Client: Which surface does this nanobody cover on its target, the DUF3168 domain-containing protein from Actinomadura?

Target: MADLPKLPDTEALALDLLNYYLPGEANFRTTAPNDWSKALPLVWVARTSGRTVDYRVDHAILSVSVVASTRKAASDLARRVQSAFYQARRDNYFSEEGVVSNFETIKGPQLDRDGLTGKHPDSFNFDATYDLWARARD

Starting nanobody: QVQLVESGGGLVQAGGSLRLSCAASGSVSGIFSMGWYRQAPGKERELVAAINSRGDRAYYADSVKGRFTISRDNAKNTVYLQMNSLKPEDTAVYYCAAKHRYRDDPYWGQGTQVTVSS

Consultant: It covers a helix, the following loop and strand, and a nearby acidic loop. Structures and binding effects here are computed, not measured, and may be mistaken. Numbering is sequential along each chain, not an antibody scheme.

Client: Each step swaps binder residues in the incumbent, the best design so far. What about Ala50Trp and Asp56Tyr in CDR2? Ala50 rests on target Pro23, and Asp56 hydrogen-bonds to target Tyr20.

Consultant: The pair is much less likely to bind, by the model. No reliable placement emerges; perhaps the rings are too bulky here.

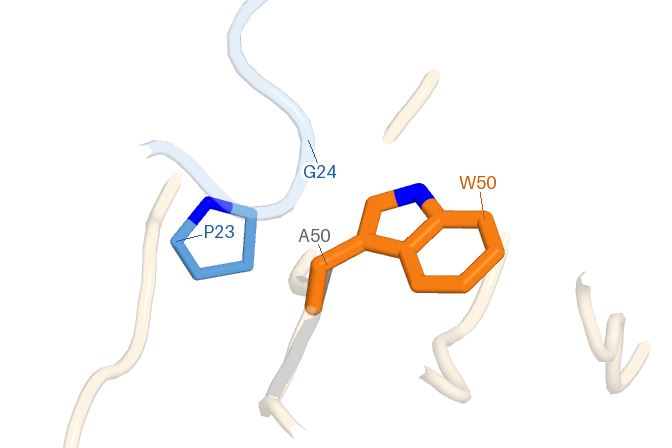
Ala50Trp, overlaid on the earlier pose near target Pro23 and Gly24, with the old side chain gray, the new orange and target residues blue. The close-ups each come from a single predicted structure, whose polar contacts are dashed; some don't hold up in repeat predictions, and the text doesn't count them.

Client: And Ser29Arg with Ser33Thr in CDR1? Ser29 has no lasting contact, while Ser33 grazes target Asn19.

Consultant: By the model, this version is more likely to bind, and it becomes the incumbent. Thr33 brushes target Asn19 and Pro23, and binder Arg29 finds no stable partner, so the contacts leave the gain unexplained.

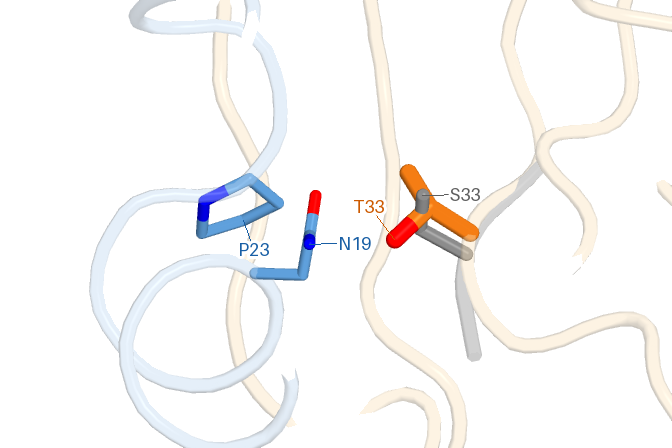
Ser33Thr beside target Asn19 and Pro23.

Client: Phe32 in CDR1 lies against target Asn19. What does Phe32Trp do?

Consultant: It makes binding more likely in the model, and is kept. Trp32 packs against target Leu15 and Asn19 and hydrogen-bonds to Asp16, while binder Thr33 settles onto Asn19 and Pro23. The indole probably helps by offering both a broader face and an NH donor.

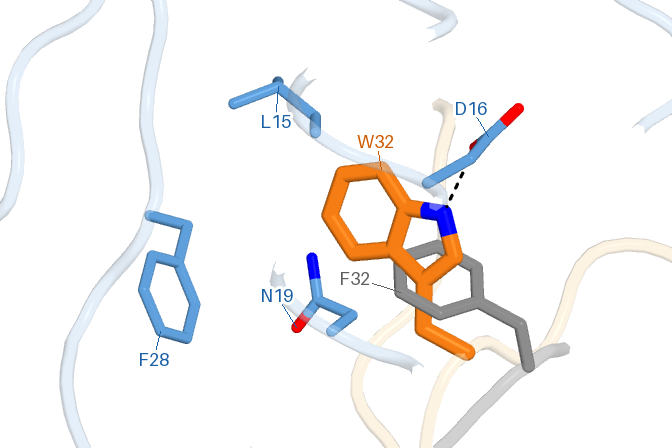
Phe32Trp with target Leu15, Asp16 and Asn19.

Client: How do Ile51Leu, Ala58Gly and Arg101Tyr fare? The first two positions skim target Pro23; Arg101, in CDR3, forms salt bridges with target Asp16, Glu96 and Glu97.

Consultant: Predicted binding becomes far less likely. Leu51 and Gly58 still skim the proline, but Tyr101 only grazes Glu97. Losing the positive charge amid those acids is the likeliest cause, though it isn't isolated.

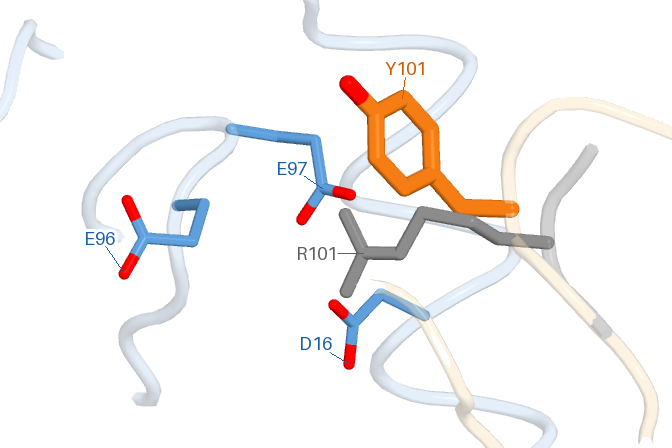
Arg101Tyr near target Asp16, Glu96 and Glu97.

Client: Take Asn52Ser, Arg57Lys and Tyr102Phe. Asn52 hydrogen-bonds to target Tyr20's backbone and touches Pro23, Arg57 spans target Tyr20, Tyr21 and Pro23, and Tyr102 brushes target Glu96.

Consultant: The model rates this much less likely to bind. Ser52 loses the backbone bond, both it and Lys57 leave Pro23, and Phe102 has no lasting contact. A looser CDR2 grip may be responsible.

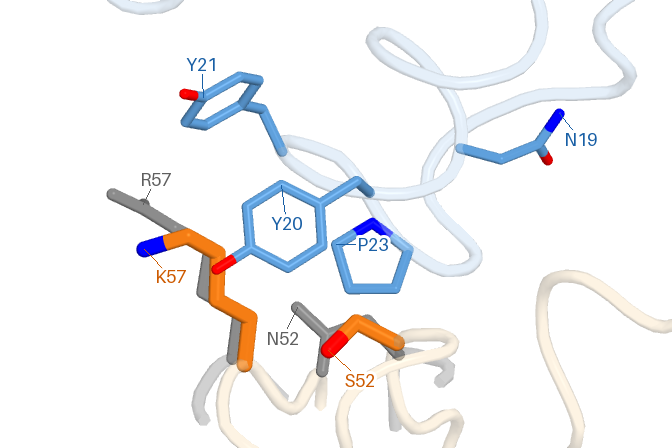
Arg57Lys and Asn52Ser around target Tyr20, Tyr21 and Pro23.

Client: What if Arg57Gln comes with Ala58Val? Arg57 covers those two tyrosines and the proline, which Ala58 only skims.

Consultant: Again, binding is far less likely by the model. Both new residues reach only target Pro23, suggesting that leaving the tyrosines uncovered is costly.

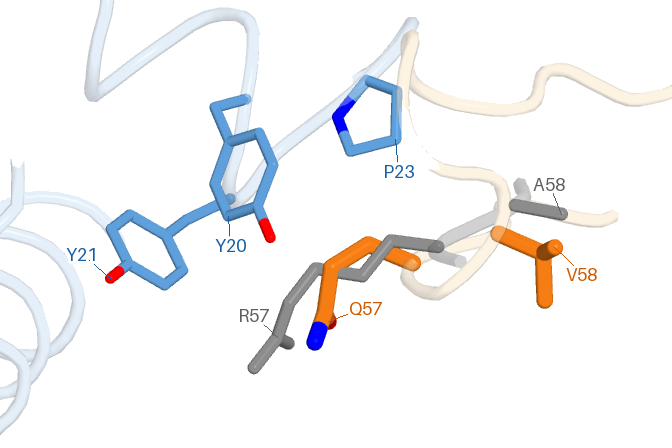
Arg57Gln and Ala58Val by target Tyr20, Tyr21 and Pro23.

Client: And Asn52Tyr alone, at the residue bonded to target Tyr20's backbone?

Consultant: That design is much less likely to bind, and the model cannot place it with confidence. A large ring probably doesn't fit where the small amide sits.

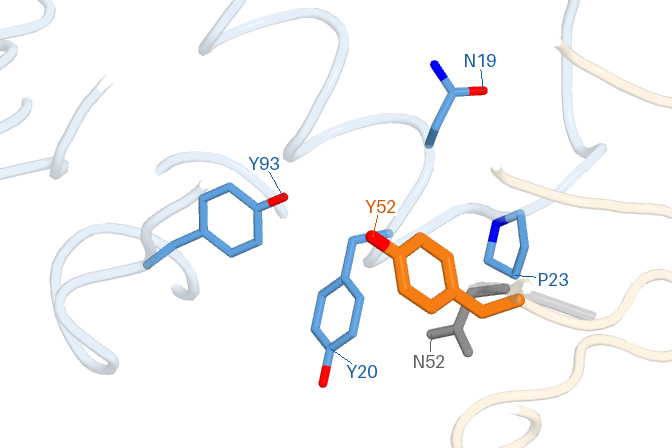
Asn52Tyr, overlaid on the earlier pose near target Tyr20 and Pro23.

Client: Consider Asn52Asp, Arg57Lys and Lys99Ser. Asn52 and Arg57 sit on target Tyr20 and Pro23, and Lys99 in CDR3 hydrogen-bonds to target Ala26's backbone.

Consultant: The modelled chance of binding falls sharply. Asp52 and Lys57 keep the packing, but both backbone bonds disappear, with Ser99 just grazing target Asn19. Aspartate matches asparagine's shape yet lacks its donor, which may matter.

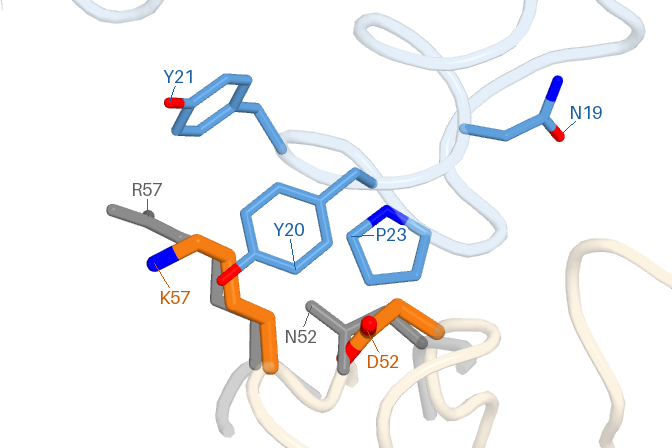
Arg57Lys and Asn52Asp near target Tyr20, Tyr21 and Pro23.

Client: What about Ser53Asn, Asp56Glu and Arg57Tyr in CDR2? Ser53 has no regular partner, Asp56 bonds to target Tyr20, and Arg57 covers target Tyr20, Tyr21 and Pro23.

Consultant: Together they give a new incumbent, more likely to bind by the model. Asn53 brushes Tyr20, Glu56 keeps the hydrogen bond, and Tyr57 covers the same three residues. An aromatic face may suit those rings better, but no swap can take sole credit.

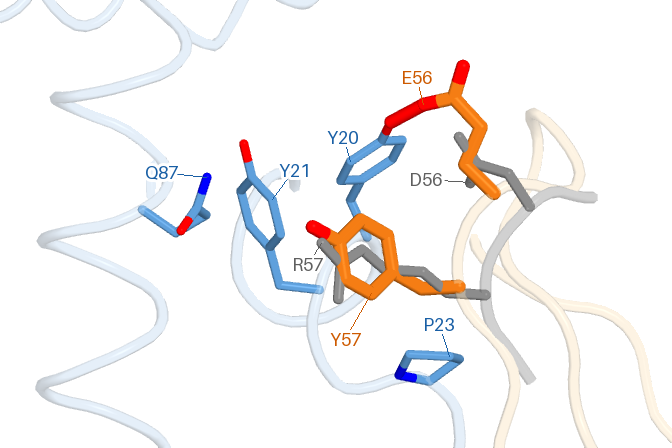
Arg57Tyr and Asp56Glu against target Tyr20, Tyr21 and Pro23.

Client: And Ile51Asp with Lys99Ser? Ile51 skims target Pro23, and Lys99 holds target Ala26's backbone.

Consultant: Binding is predicted to be far less likely. Asp51 still skims the proline, while Ser99 loses the bond. A charge at position 51, which usually faces the nanobody's core, could also unsettle CDR2.

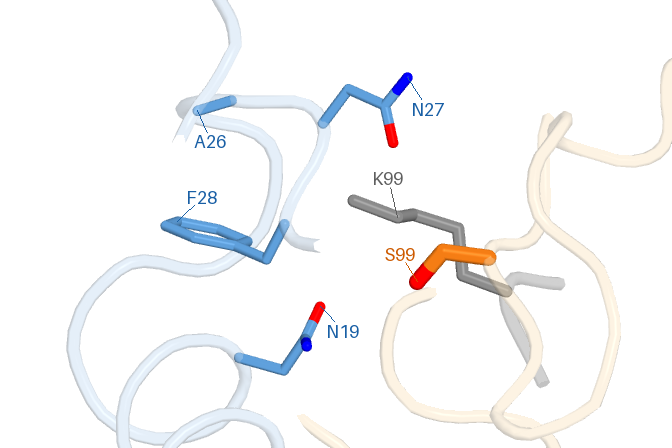
Lys99Ser near target Asn19 and Ala26.

Client: How about Trp32His, Asn53Phe and Asp104Glu? Trp32 meets target Leu15, Asp16 and Asn19, Asn53 brushes target Tyr20, and Asp104 in CDR3 pairs with target Arg29.

Consultant: This combination is less likely to bind, by the model. Phe53 packs against Tyr20 and Glu104 keeps the salt bridge, but His32 retains only Asn19, so the smaller ring is the main suspect.

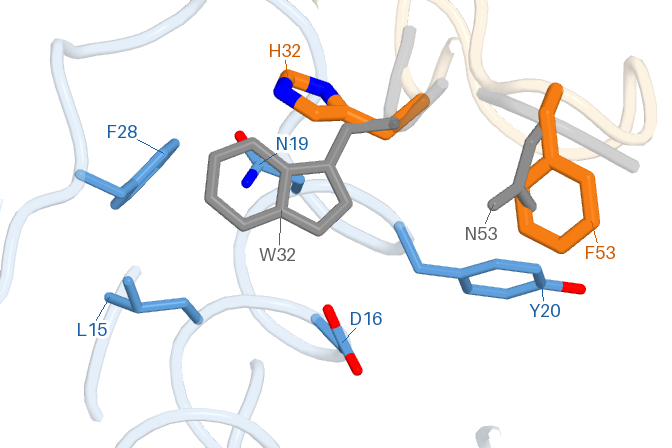
Trp32His and Asn53Phe with target Leu15, Asp16, Asn19 and Tyr20.

Client: Lys99Glu reverses the charge on the residue bonded to target Ala26. What follows?

Consultant: The model finds binding less likely. Glu99 makes no lasting contact, presumably because a carboxylate cannot donate a hydrogen bond to a backbone carbonyl.

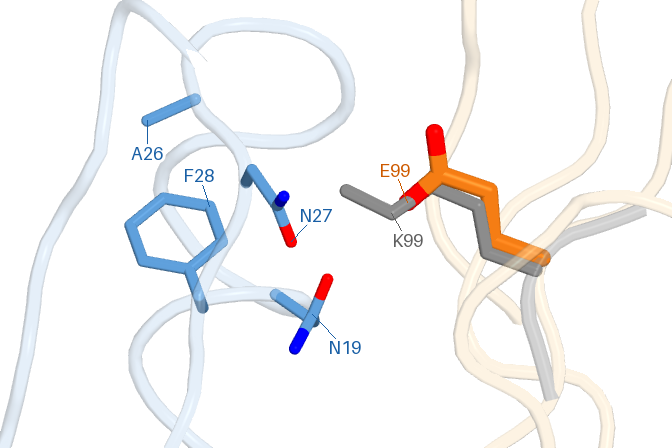
Lys99Glu near target Ala26, Asn27 and Phe28.

Client: Suppose Trp32Leu joins Asn52Ile. The old residues hydrogen-bond to target Asp16 and Tyr20, respectively.

Consultant: The result is much less likely to bind, by the model, with no dependable pose. Neither new side chain can hydrogen-bond, which plausibly removes two anchors at once.

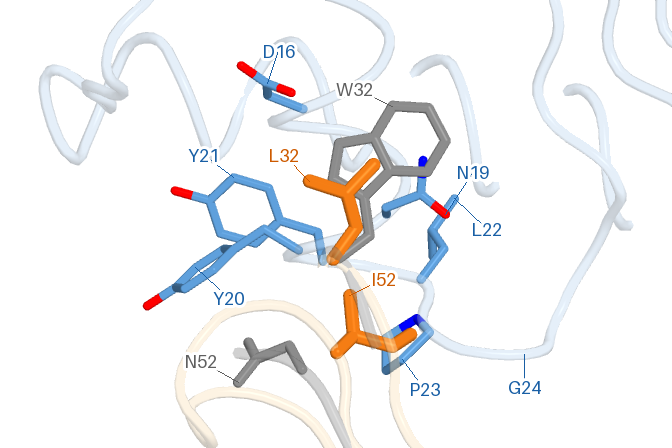
Asn52Ile and Trp32Leu, overlaid on the earlier pose near target Asp16, Asn19 and Tyr20.

Client: And Ile51Phe, Arg101Leu and Asp104Gly? Ile51 skims target Pro23, Arg101 now pairs with target Asp16 and Glu97, and Asp104 with target Arg29.

Consultant: Modelled binding is far less likely, and the placement is uncertain. Stripping CDR3 of its salt bridges is a reasonable explanation, though Phe51 may contribute.

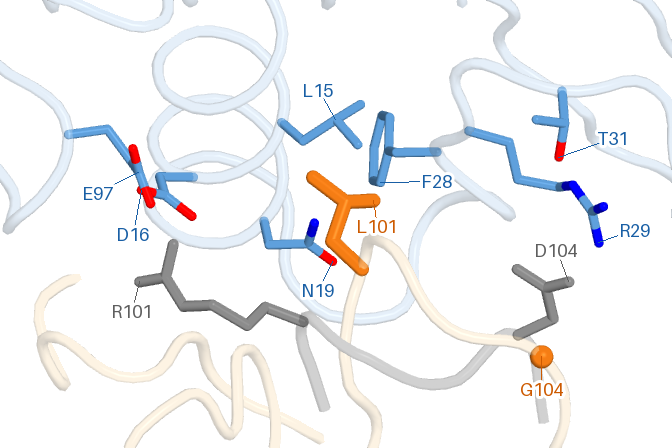
Arg101Leu and Asp104Gly, overlaid on the earlier pose near target Asp16, Arg29 and Glu97.

Client: What does Trp32Tyr do, replacing the ring that touches target Leu15, Asp16 and Asn19?

Consultant: It leaves the design much less likely to bind, by the model. Like phenylalanine and histidine, tyrosine holds only Asn19. Aromatic character alone seems insufficient without tryptophan's shape and donor placement.

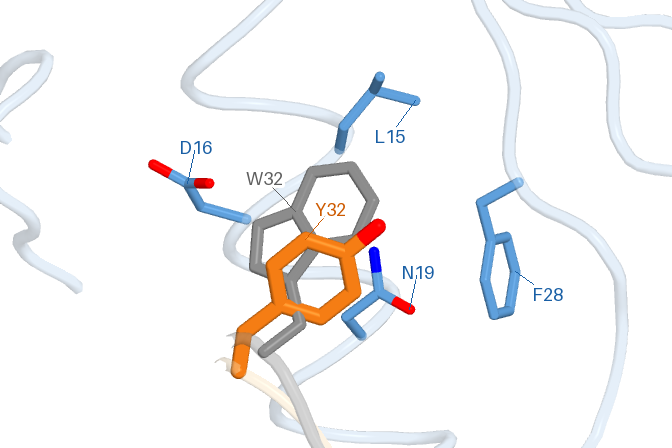
Trp32Tyr beside target Leu15, Asp16 and Asn19.

Client: And Arg54Tyr in CDR2? Arg54 lies on target Tyr20 and hydrogen-bonds to target Phe94's backbone.

Consultant: The predicted likelihood of binding drops steeply. Tyr54 keeps the Tyr20 packing but loses the bond, so arginine's long, flexible donor probably matters.

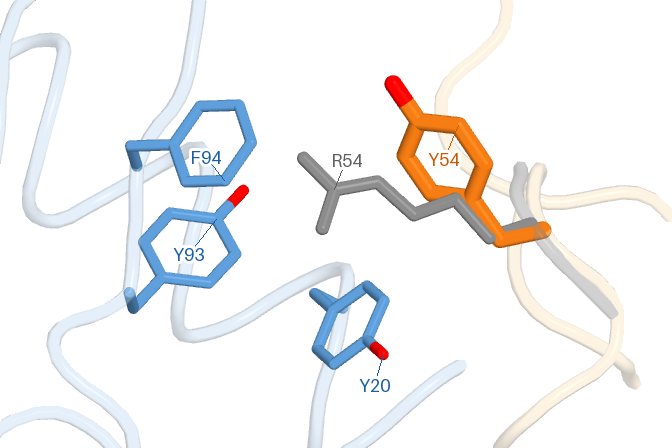
Arg54Tyr near target Tyr20 and Phe94.

Client: What of Ala50Gly with Tyr57His? Both old residues touch target Pro23, and Tyr57 also covers target Tyr20 and Tyr21.

Consultant: By the model, they make binding far less likely. Gly50 hardly reaches the proline, while His57 keeps all three partners. Smaller side chains may pack more thinly, though the contacts only partly explain so large a loss.

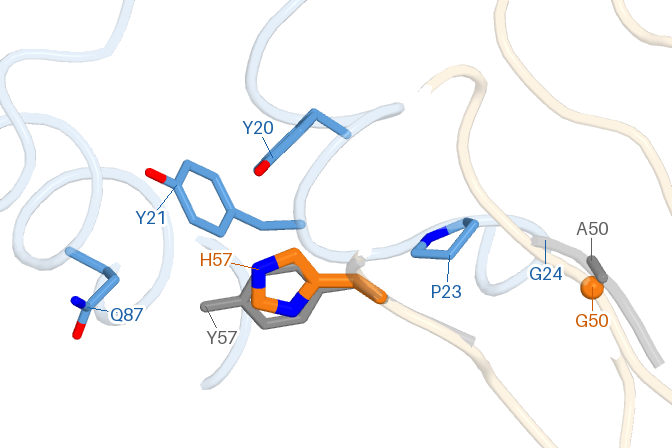
Ala50Gly and Tyr57His around target Tyr20, Tyr21 and Pro23.

Client: And Arg29Ser with Lys99Arg? Binder Arg29 now forms a salt bridge with target Glu96, and Lys99 bonds to target Ala26.

Consultant: This is about as likely to bind, by the model, so the incumbent stays. Both interactions vanish, and Arg99 merely brushes target Asn27. Neither seems indispensable; at position 99, keeping the positive charge may be enough.

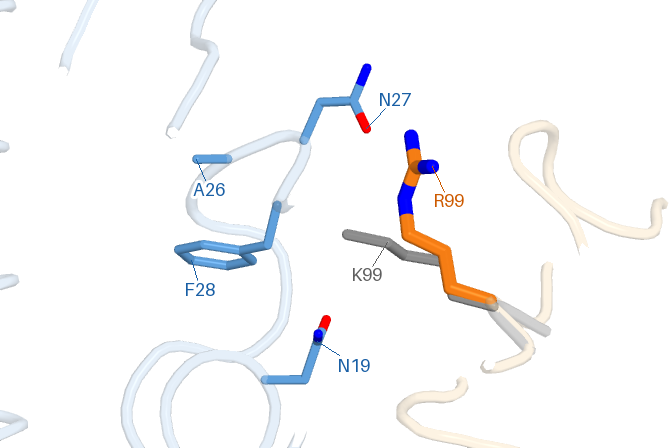
Lys99Arg near target Ala26 and Asn27.

Client: Which design comes out best?

Consultant: The one carrying Ser29Arg, Phe32Trp, Ser33Thr, Ser53Asn, Asp56Glu and Arg57Tyr. By the model it is far more likely to bind than the start, with a confidently predicted interface.

Final nanobody: QVQLVESGGGLVQAGGSLRLSCAASGSVRGIWTMGWYRQAPGKERELVAAINNRGEYAYYADSVKGRFTISRDNAKNTVYLQMNSLKPEDTAVYYCAAKHRYRDDPYWGQGTQVTVSS

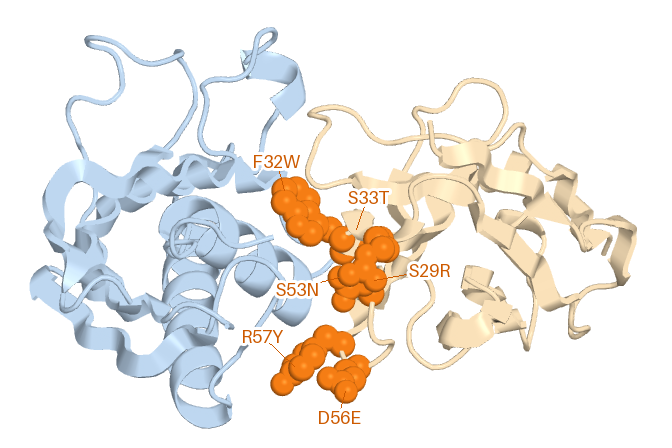
The final complex, target pale blue and binder pale orange, with side chains that differ from the start as orange spheres.

Client: So what does this target want from a binder?

Consultant: The predictions favor tryptophan at binder position 32, against target Leu15, Asp16 and Asn19. Around target Tyr20, Tyr21 and Pro23, they favor a small Ala50, Asn52 bonded to the backbone, an acid at 56 and a broad Tyr57, with Arg54 reaching target Phe94.

In CDR3, they favor a positive residue at 99, arginine at 101 facing target Asp16 and Glu97, and an acid at 104 facing target Arg29. Evidence for 50, 56, 57, 101 and 104 comes only from combined swaps. They disfavor smaller rings at 32, bulk at 52, a negative charge at 99, and giving up the hydrogen bonds at 52 and 54.